Designing a minibinder against a putative glycerophosphoryl diester phosphodiesterase

Our target is a putative glycerophosphoryl diester phosphodiesterase from Bacillales, and the sequence used here may represent just one domain of it. The site is a patch of loops and short helical stretches, where exposed nonpolar side chains sit among polar and charged ones.

Here is the target: MNSSIDLYAHRGFSGRYPENTMIAFEEARKMQVAGIELDVQLTKDGEIVVIHDERIDRTTNGMGYVQEFSYKQLRLFDAGSWYDSRFSKQSIPTLVEVFEWMMDKKTKITVNIELKNDRIYYPKLEEKVLRLIDEFDLEDQVILSSFNYDSLAKVRSLHSYIPTGFLFEGVSEDAIGKAKSIGAHLHCDMSFALSAYGKKAKQEGLDLRVYTINEMDNFLKLQQVSVKVVMTDYPNRFSSTMFKG

And here is the starting design, a minibinder of 70 residues: NKKEEYKEEIKELIAKLEKLLEKITDPEEKRRLEKAIAFLKKLAKNNDDDLEIVVEIAQLFLKIAEKQVQ

Structure prediction before any mutation:
């Protein structure tokens, strides 16, 4: 049995703070998580912004598609009050702001960056993200994930060693072969991780990184099958598993 | 004068949005547009130095709302 699962805060500490905001990331850091997960897209003018949905409607006080706004416009929206009014000062972060925060805090947290390019095409998203990682010298603290297989293949062709994660849903026989062909790990749900294909993936040397696990009972099942990472909205529910001492 | 021209344009755009709000039948879309209108009003009040950006946002909201009404 392997009890050493790394906890990543899914969109930051999103169970108690507004998802994909700087406060959610800082509060996850205070919980001493192994990593955070966040989602990136491009504005109309090419800024890398941190937000999950293609539309801003659910997590801000505005409406419309991320790609239709300039960054200067997007930063004016309130990205916190949808969760709770006390967060009204939170805005949509840039990836630059996240990396600056990592430098300022001198944190060793790994950042899992999900490229949100499976429904909308964002020209040069991969190059822009990789360039920013290089500018901050953060190659050893990032992993890039996507549901878009071709995007991950492009990342591998542009950069030989930054880890990648292939996101998929359900019990997929194809996922192992796809991940191996581009040197990616598997970012999967619990059903895949507990299946015969999850066992096969581990036997073939692929890490299982499982999203999104919010209940201890499910965490314990995943612990029994030795998954590498669990992504959770509630790192606070698993704090005893992080301190091991 | 440019500032006053923007303020008048913002008022006109908000009025158009409020008329479209009356035509939206989906309760969630209606609530989202109400919230967006409230934001525009607050933004116009608090953003004297860059009212052009408020006009731009209002125009984007109007395009979106017109599409939702059909």
């Amino acid at each position: 049995m392997n009890s050493s699962i790394d906890l990543y805060a899914h969109r930051g500490f999103s169970g108690r703070y507004p998802e994909n905001t700087m406060i959610a990331f800082e509060e996850a850091r205070k919980m001493q998580v192994a990593g955070i997960e966040l989602d990136v897209q491009l504005t109309k003018d090419g800024e890398i912004v941190v937000i999950h949905d293609e539309r801003i409607d659910r997590t801000t006080n505005g409406m419309g598609y991320v790609q239709e706004f300039s960054y200067k416009q997007l930063r004016l929206f309130d990205a916190g009050s949808w969760y709770d009014s006390r967060f009204s000062k939170q805005s949509i972060p840039t990836l630059v702001e996240v990396f600056e925060w990592m430098m300022d805090k001198k944190t060793k947290i790994t950042v899992n960056i999900e490229l949100k390019n499976d429904r909308i095409y964002y020209p040069k998203l991969e190059e822009k993200v990789l360039r920013l990682i290089d500018e901050f010298d953060l190659e050893d603290q990032v992993i890039l994930s996507s549901f878009n297989y071709d995007s991950l293949a492009k990342v591998r062709s542009l950069h030989s060693y930054i880890p990648t994660g292939f996101l998929f849903e359900g019990v997929s026989e194809d996922a192992i072969g796809k991940a191996k062909s581009i040197g990616a790990h598997l970012h999967c749900d619990m059903s895949f991780a507990l299946s015969a294909y999850g066992k096969k993936a581990k036997q073939e040397g692929l890490d299982l990184r499982v999203y999104t696990i919010n209940e201890m009972d499910n965490f314990l099942k995943l612990q029994q099958v030795s998954v590498k990472v669990v992504m959770t909205d509630y790192p606070n529910r698993f704090s005893s598993t992080m301190f091991k001492g | 004068n440019k500032k006053e021209e923007y303020k008048e344009e913002i008022k006109e755009l908000i009025a158009k949005l409020e008329k479209l709000l009356e035509k939206i039948t989906d309760p969630e879309e209606k609530r989202r547009l109400e919230k967006a209108i409230a934001f525009l009003k607050k933004l116009a009040k608090n953003n004297d130095d860059d009212l052009e950006i408020v006009v731009e946002i209002a125009q984007l909201f109007l395009k979106i709302a017109e599409k939702q009404v059909q």

Every structure we look at is a computer model, and every effect on binding is calculated, not measured.

On the target, the site takes in loop residues including R55, D57, N61, G62, M63, F69 and F77, along with the helical residues E68, K72, Q73, R75 and L76. The binder meets it with its second and third helices. From helix 2, R32 lies against target D57, L33 and A36 against M63, and K35 against N61, while F39 and L43 reach L76. From helix 3, I53, I57, L60 and F61 cover a surface running from target L76 through F77 to F69, and E56 hydrogen-bonds to Q73. In the loop between these helices, binder D50 forms a salt bridge with target K72.

All replacements are in the binder. Each variant is made from, and compared with, the best design so far, which we will call the current lead. At first, that is the starting design.

1. R32E is expected to make little difference to binding. The arginine in helix 2 rests against target D57, and the glutamate does too, although it now puts one negative charge beside another. Binder K35 gains a hydrogen bond to the backbone of D57, while binder D50 loses its salt bridge to K72 and binder I64 its contact with G64. The changes may offset one another, or this pose may simply depend little on the charge at position 32. The starting design remains the current lead.

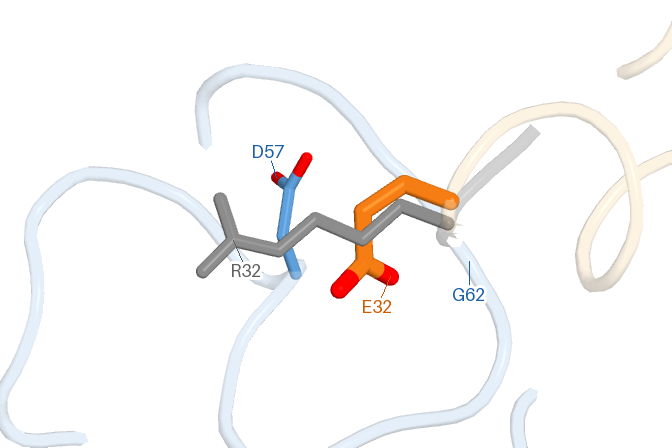
R32E beside target D57 and G62, with the old side chain in gray, the new one in orange and the target's residues in blue. Dashes in these pictures mark polar contacts in a single prediction; some don't hold up in repeat predictions, and the text doesn't count them.

2. E56L/F61E, both in helix 3, is expected to hurt badly. No reliable binding pose emerges, so we can reason only from what is removed. Binder E56 hydrogen-bonds to target Q73, which a leucine side chain cannot do. Binder F61 lies against G62, M63, F69 and F77, a largely nonpolar setting where a glutamate would give up water with little in return. Either replacement could be responsible, and neither is kept.

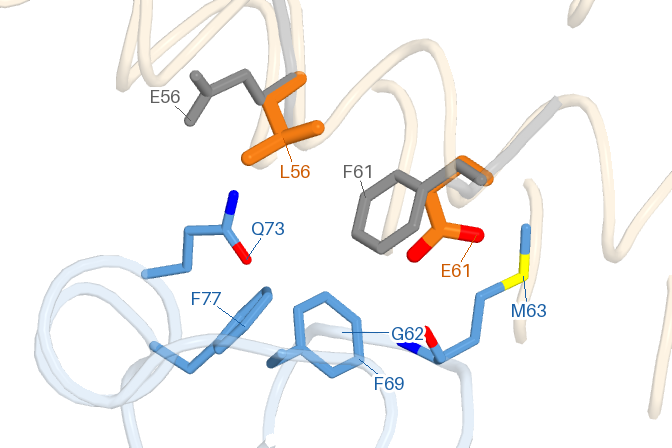
F61E and E56L, laid onto the earlier design's pose, with target G62, M63, F69, Q73 and F77.

3. With A36L/L60H, the change is again expected to hurt a great deal. In helix 2, the leucine at 36 keeps the alanine's contact with target M63 and extends to G62. In helix 3, the histidine at 60 still touches F69 and adds a hydrogen bond to E68. But binder R32 comes away from D57, L33 from M63, and K35 from the backbone of T60. Perhaps the bulkier residue at 36 unsettles its neighbors, or F69 prefers a nonpolar partner. We cannot separate the two, and the pair is dropped.

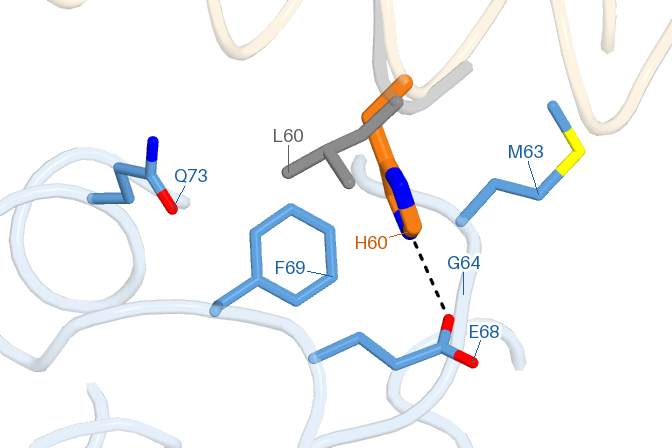
L60H with target M63, G64, E68, F69 and Q73.

4. I53R is expected to hurt severely. The isoleucine in helix 3 nestles against target K72, Q73 and L76. Arginine still reaches Q73 and L76 but loses K72, and the salt bridge between binder D50 and K72 goes too. A long, positively charged side chain probably suits this spot poorly, with a target lysine on one side and a leucine on the other. We keep the isoleucine.

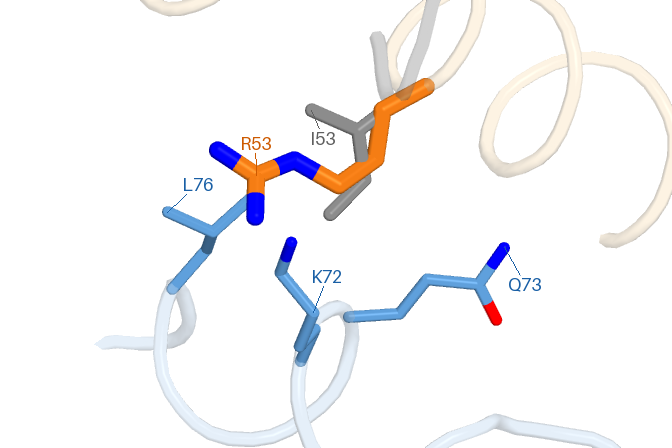
I53R with target K72, Q73 and L76.

5. For F39L, predicted binding is about the same. The phenylalanine in helix 2 spans target N61, L76 and F77, and the smaller leucine retains N61 and F77 without reaching L76. The D50 salt bridge and the contact between binder I64 and target G64 also disappear. An aromatic ring seems optional here, at least when another nonpolar side chain takes over. With no gain, the current lead stands.

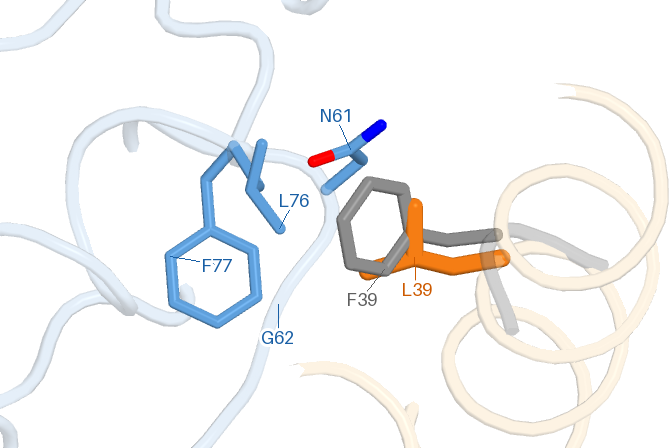
F39L with target N61, G62, L76 and F77.

6. A65P is expected neither to help nor to hurt. The alanine, late in helix 3, only grazes target M63, whereas proline makes fuller contact with it. Proline normally disrupts a helix because it has no backbone NH to donate, but so near the end of the chain the cost may be small. The replacement is not carried forward.

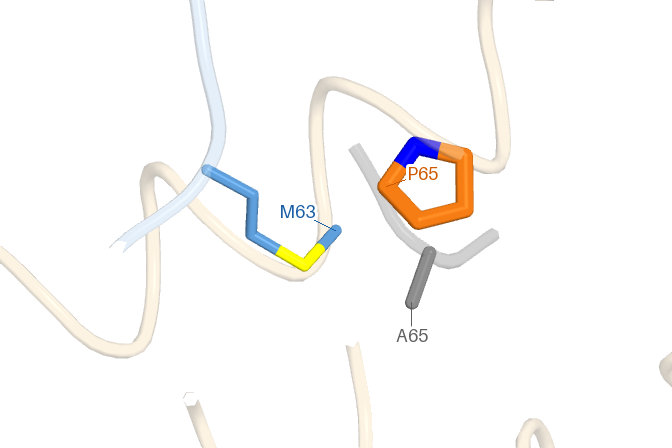
A65P beside target M63.

7. L33V/D50N leaves predicted binding essentially unchanged. Valine at 33, in helix 2, touches target M63 just as leucine does. Asparagine at 50, in the loop, gives up the salt bridge to K72 and settles against L76. Meanwhile binder K35 gains a hydrogen bond to the backbone of D57, and binder I57 reaches L76. Either the salt bridge is worth little or these additions make up for it. The current lead stays.

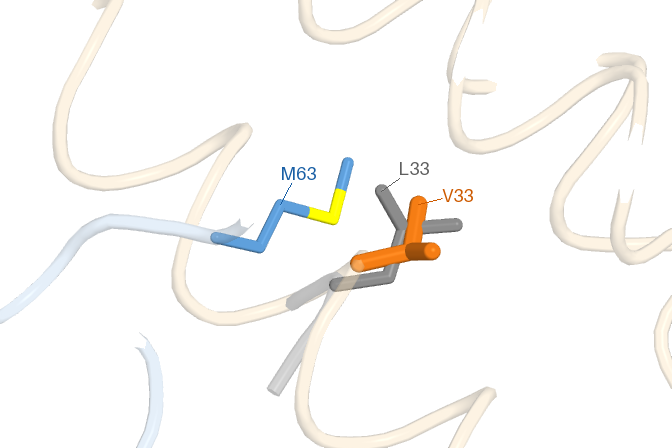
L33V beside target M63.

8. D50Q, on its own, is also expected to have little effect. Glutamine forms no salt bridge with target K72 and only brushes L76, and binder I64 loses touch with G64. With no second replacement to compensate, this is better evidence that the bridge is dispensable. That would make chemical sense, since charged groups near the edge of an interface are often well satisfied by water. We keep D50.

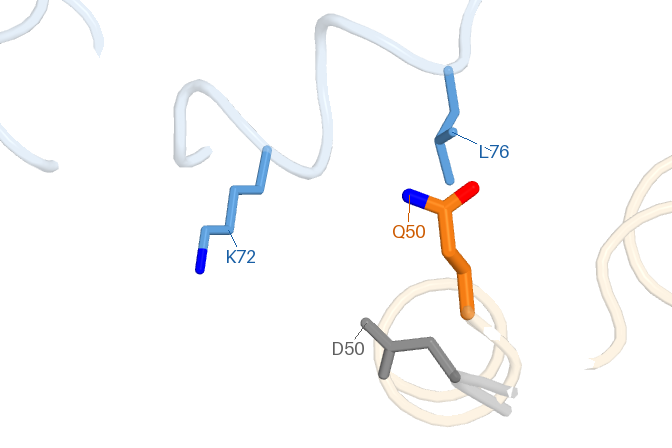
D50Q with target K72 and L76.

9. A36N is expected to help. The alanine in helix 2 merely touches target M63, while asparagine keeps that contact and hydrogen-bonds to the M63 backbone. A loop can leave backbone groups free for a partner, and a short amide side chain is well suited to meet one, so this bond is a plausible source of the gain. The surroundings adjust as well. Binder R32 now lies against M63 and the like-charged R55, and engages D57 through a salt bridge in place of packing. Binder L33 leaves M63, and D50 parts from K72. This variant becomes the current lead.

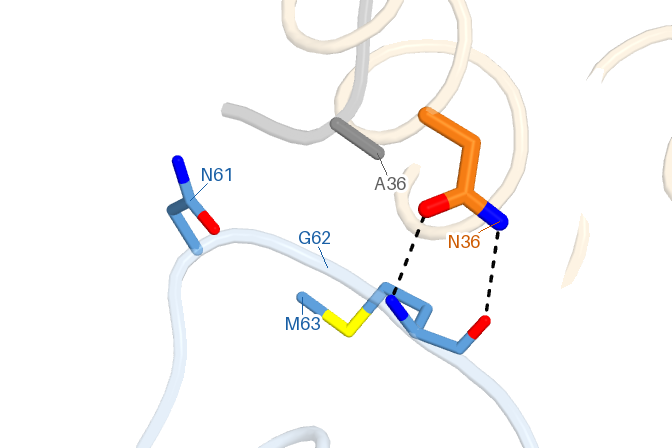
A36N with target N61, G62 and M63.

10. I53T, now with N36 in place, is expected to be roughly neutral. Threonine touches the same target residues as isoleucine, K72, Q73 and L76, and binder K35 picks up a hydrogen bond to the backbone of D57. Both side chains are compact and branch close to the backbone. Set beside the arginine result, this suggests that shape and the absence of positive charge matter more here than being strictly nonpolar. I53 is retained.

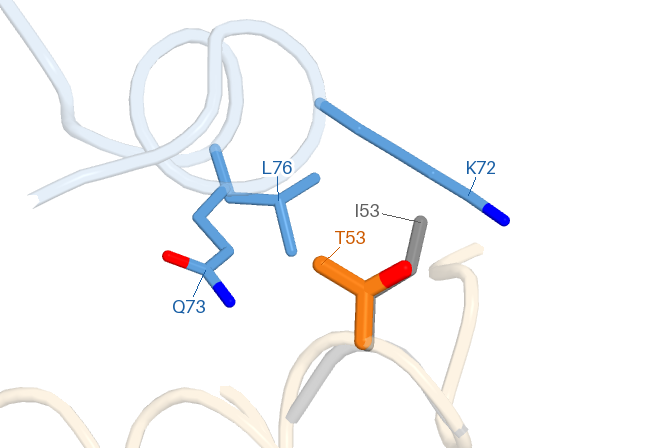
I53T with target K72, Q73 and L76.

11. R32E, this time in the design carrying N36, is expected to hurt. The arginine has a salt bridge to target D57 and sits close to R55. Glutamate swaps partners, pairing with R55 and keeping the contact with M63, but losing D57. On paper, turning a repulsion into an attraction looks useful, yet the arginine's bridge and packing are apparently worth more. The same replacement is neutral in the starting design, where R32 has no such bridge, so its effect depends on the background. R32 stays.

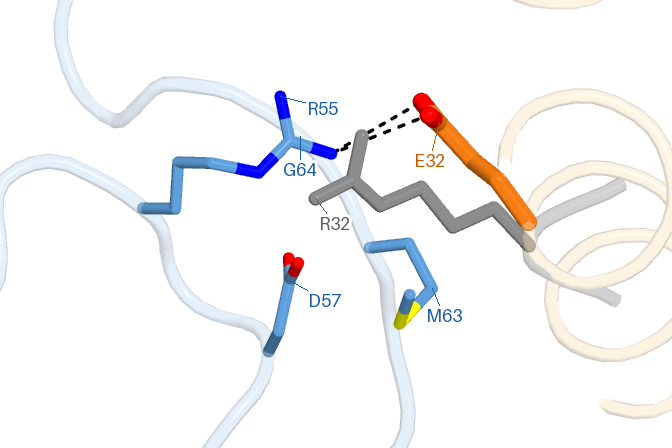
R32E with target R55, D57, M63 and G64.

12. The pair N36S/E56T is expected to hurt. Serine at 36 still touches target M63 but makes no hydrogen bond to its backbone, while threonine at 56 preserves the bond to Q73. The pose shifts and contacts from the starting design return: binder L33 meets M63, D50 pairs with K72, and R32 leaves R55 and rests on D57 without a salt bridge. This fits the idea that N36 holds the improved arrangement, although the shorter side chain at 56 may contribute. Neither replacement is adopted.

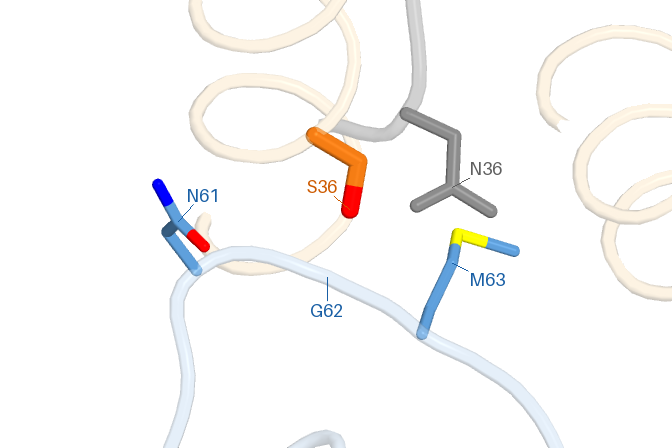
N36S with target N61, G62 and M63.

13. R32K/I53F is expected to hurt heavily. The model finds no pose we can trust, so there are no new contacts to inspect. Lysine keeps the charge at 32 but lacks the broad, flat group with which arginine can engage target D57. Phenylalanine brings a large, rigid ring to the spot beside K72, Q73 and L76. Crowding at 53 would agree with the results for arginine and threonine, but this pair cannot establish it. The current lead is unchanged.

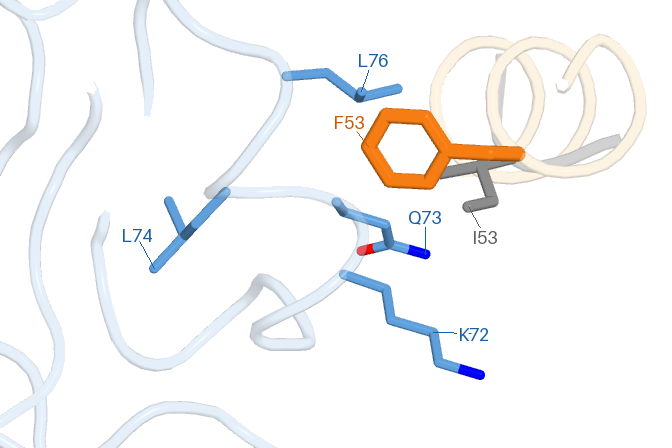
I53F, laid onto the earlier design's pose, with target K72, Q73, L74 and L76.

14. K35R/F61H is expected to hurt by a wide margin. The lysine in helix 2 lies against target N61 and M63, whereas arginine only skims D57, T60 and N61. The phenylalanine in helix 3 contacts both F69 and F77. Histidine keeps F77, meets M63 and hydrogen-bonds to its backbone, but loses F69. Binder I57 and I64 gain contacts with F77 and M63, respectively, while R32 loses R55 and its bridge to D57. An added backbone hydrogen bond is no guarantee of improvement, then, and the lost packing at either position may outweigh it. Both replacements are set aside.

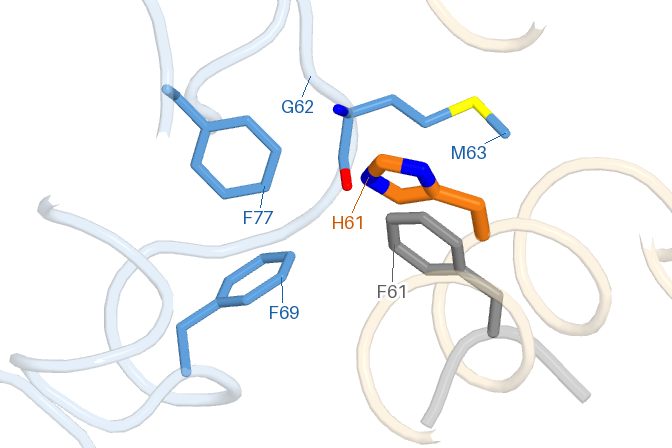
F61H with target G62, M63, F69 and F77.

15. For L43F/E56L, the change is expected to hurt considerably. Phenylalanine at 43, in helix 2, contacts target L76 as leucine does. Leucine at 56 loses the hydrogen bond to Q73 and hardly reaches that residue. The missing bond is the most visible change, and both variants containing E56L fare very poorly. Still, it is never tested alone, and the larger ring at 43 could share the blame. We keep the current lead.

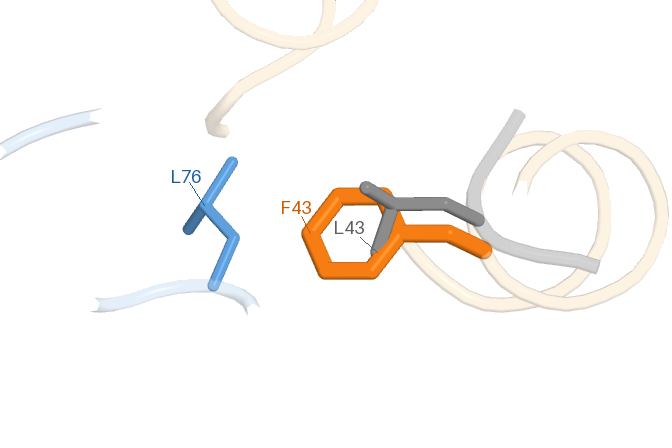
L43F beside target L76.

16. K35V/L43M, both in helix 2, is expected to help. Valine at 35 gives up the lysine's contact with target N61 and keeps the one with M63, offering a compact nonpolar surface in place of a long charged chain. Methionine at 43 meets L76 as leucine does, and its flexibility may allow a closer fit. The contacts alone do not explain the gain, nor can we assign it to either replacement. Both are carried forward into the current lead.

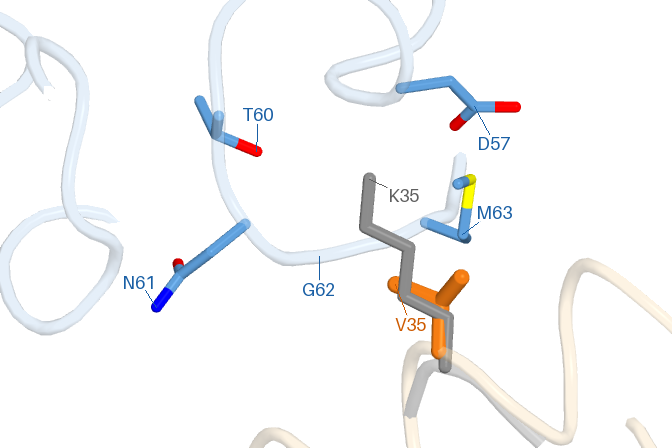
K35V with target D57, T60, N61, G62 and M63.

The best design overall is therefore K35V/A36N/L43M. It has a confidently modelled interface and is predicted to bind far better than the starting design.

Its sequence is: NKKEEYKEEIKELIAKLEKLLEKITDPEEKRRLEVNIAFLKKMAKNNDDDLEIVVEIAQLFLKIAEKQVQ

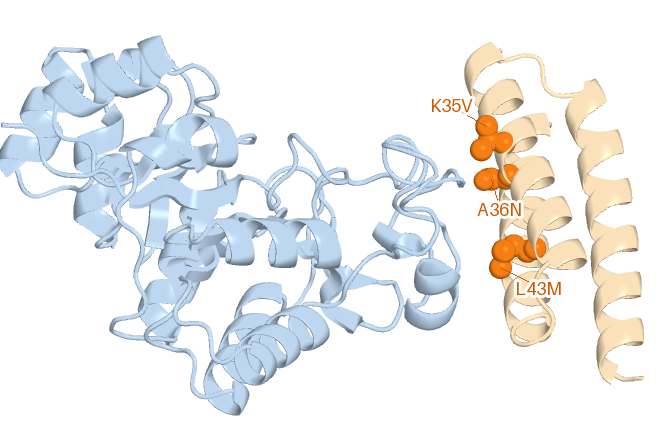
The whole final complex, with the target in pale blue, the binder in pale orange and the side chains that differ from the start as orange spheres.

So what does this target want from a binder? The predictions favor nonpolar cover over target F69, L76 and F77, supplied by binder F39, M43, I57, L60 and F61. Leucine can stand in at 39, while polar residues at 60 or 61 appear only in much poorer variants, though always with a second replacement. At 53, against target K72, Q73 and L76, they favor a compact side chain such as isoleucine or threonine. Arginine is one to avoid there, and probably phenylalanine too.

Around that surface, the predictions favor particular polar partners. The clearest is asparagine at 36, bonded to the backbone of target M63, and with it in place, arginine at 32 paired with D57. A side chain at 56 that can hydrogen-bond to Q73 also looks worth keeping. Valine at 35, against M63, and methionine at 43, against L76, are favored as a pair. Binder D50 ends up paired with target R75, but its original salt bridge to K72 appears optional. Above all, the predictions argue against giving up established packing for the sake of a new hydrogen bond or charge pair.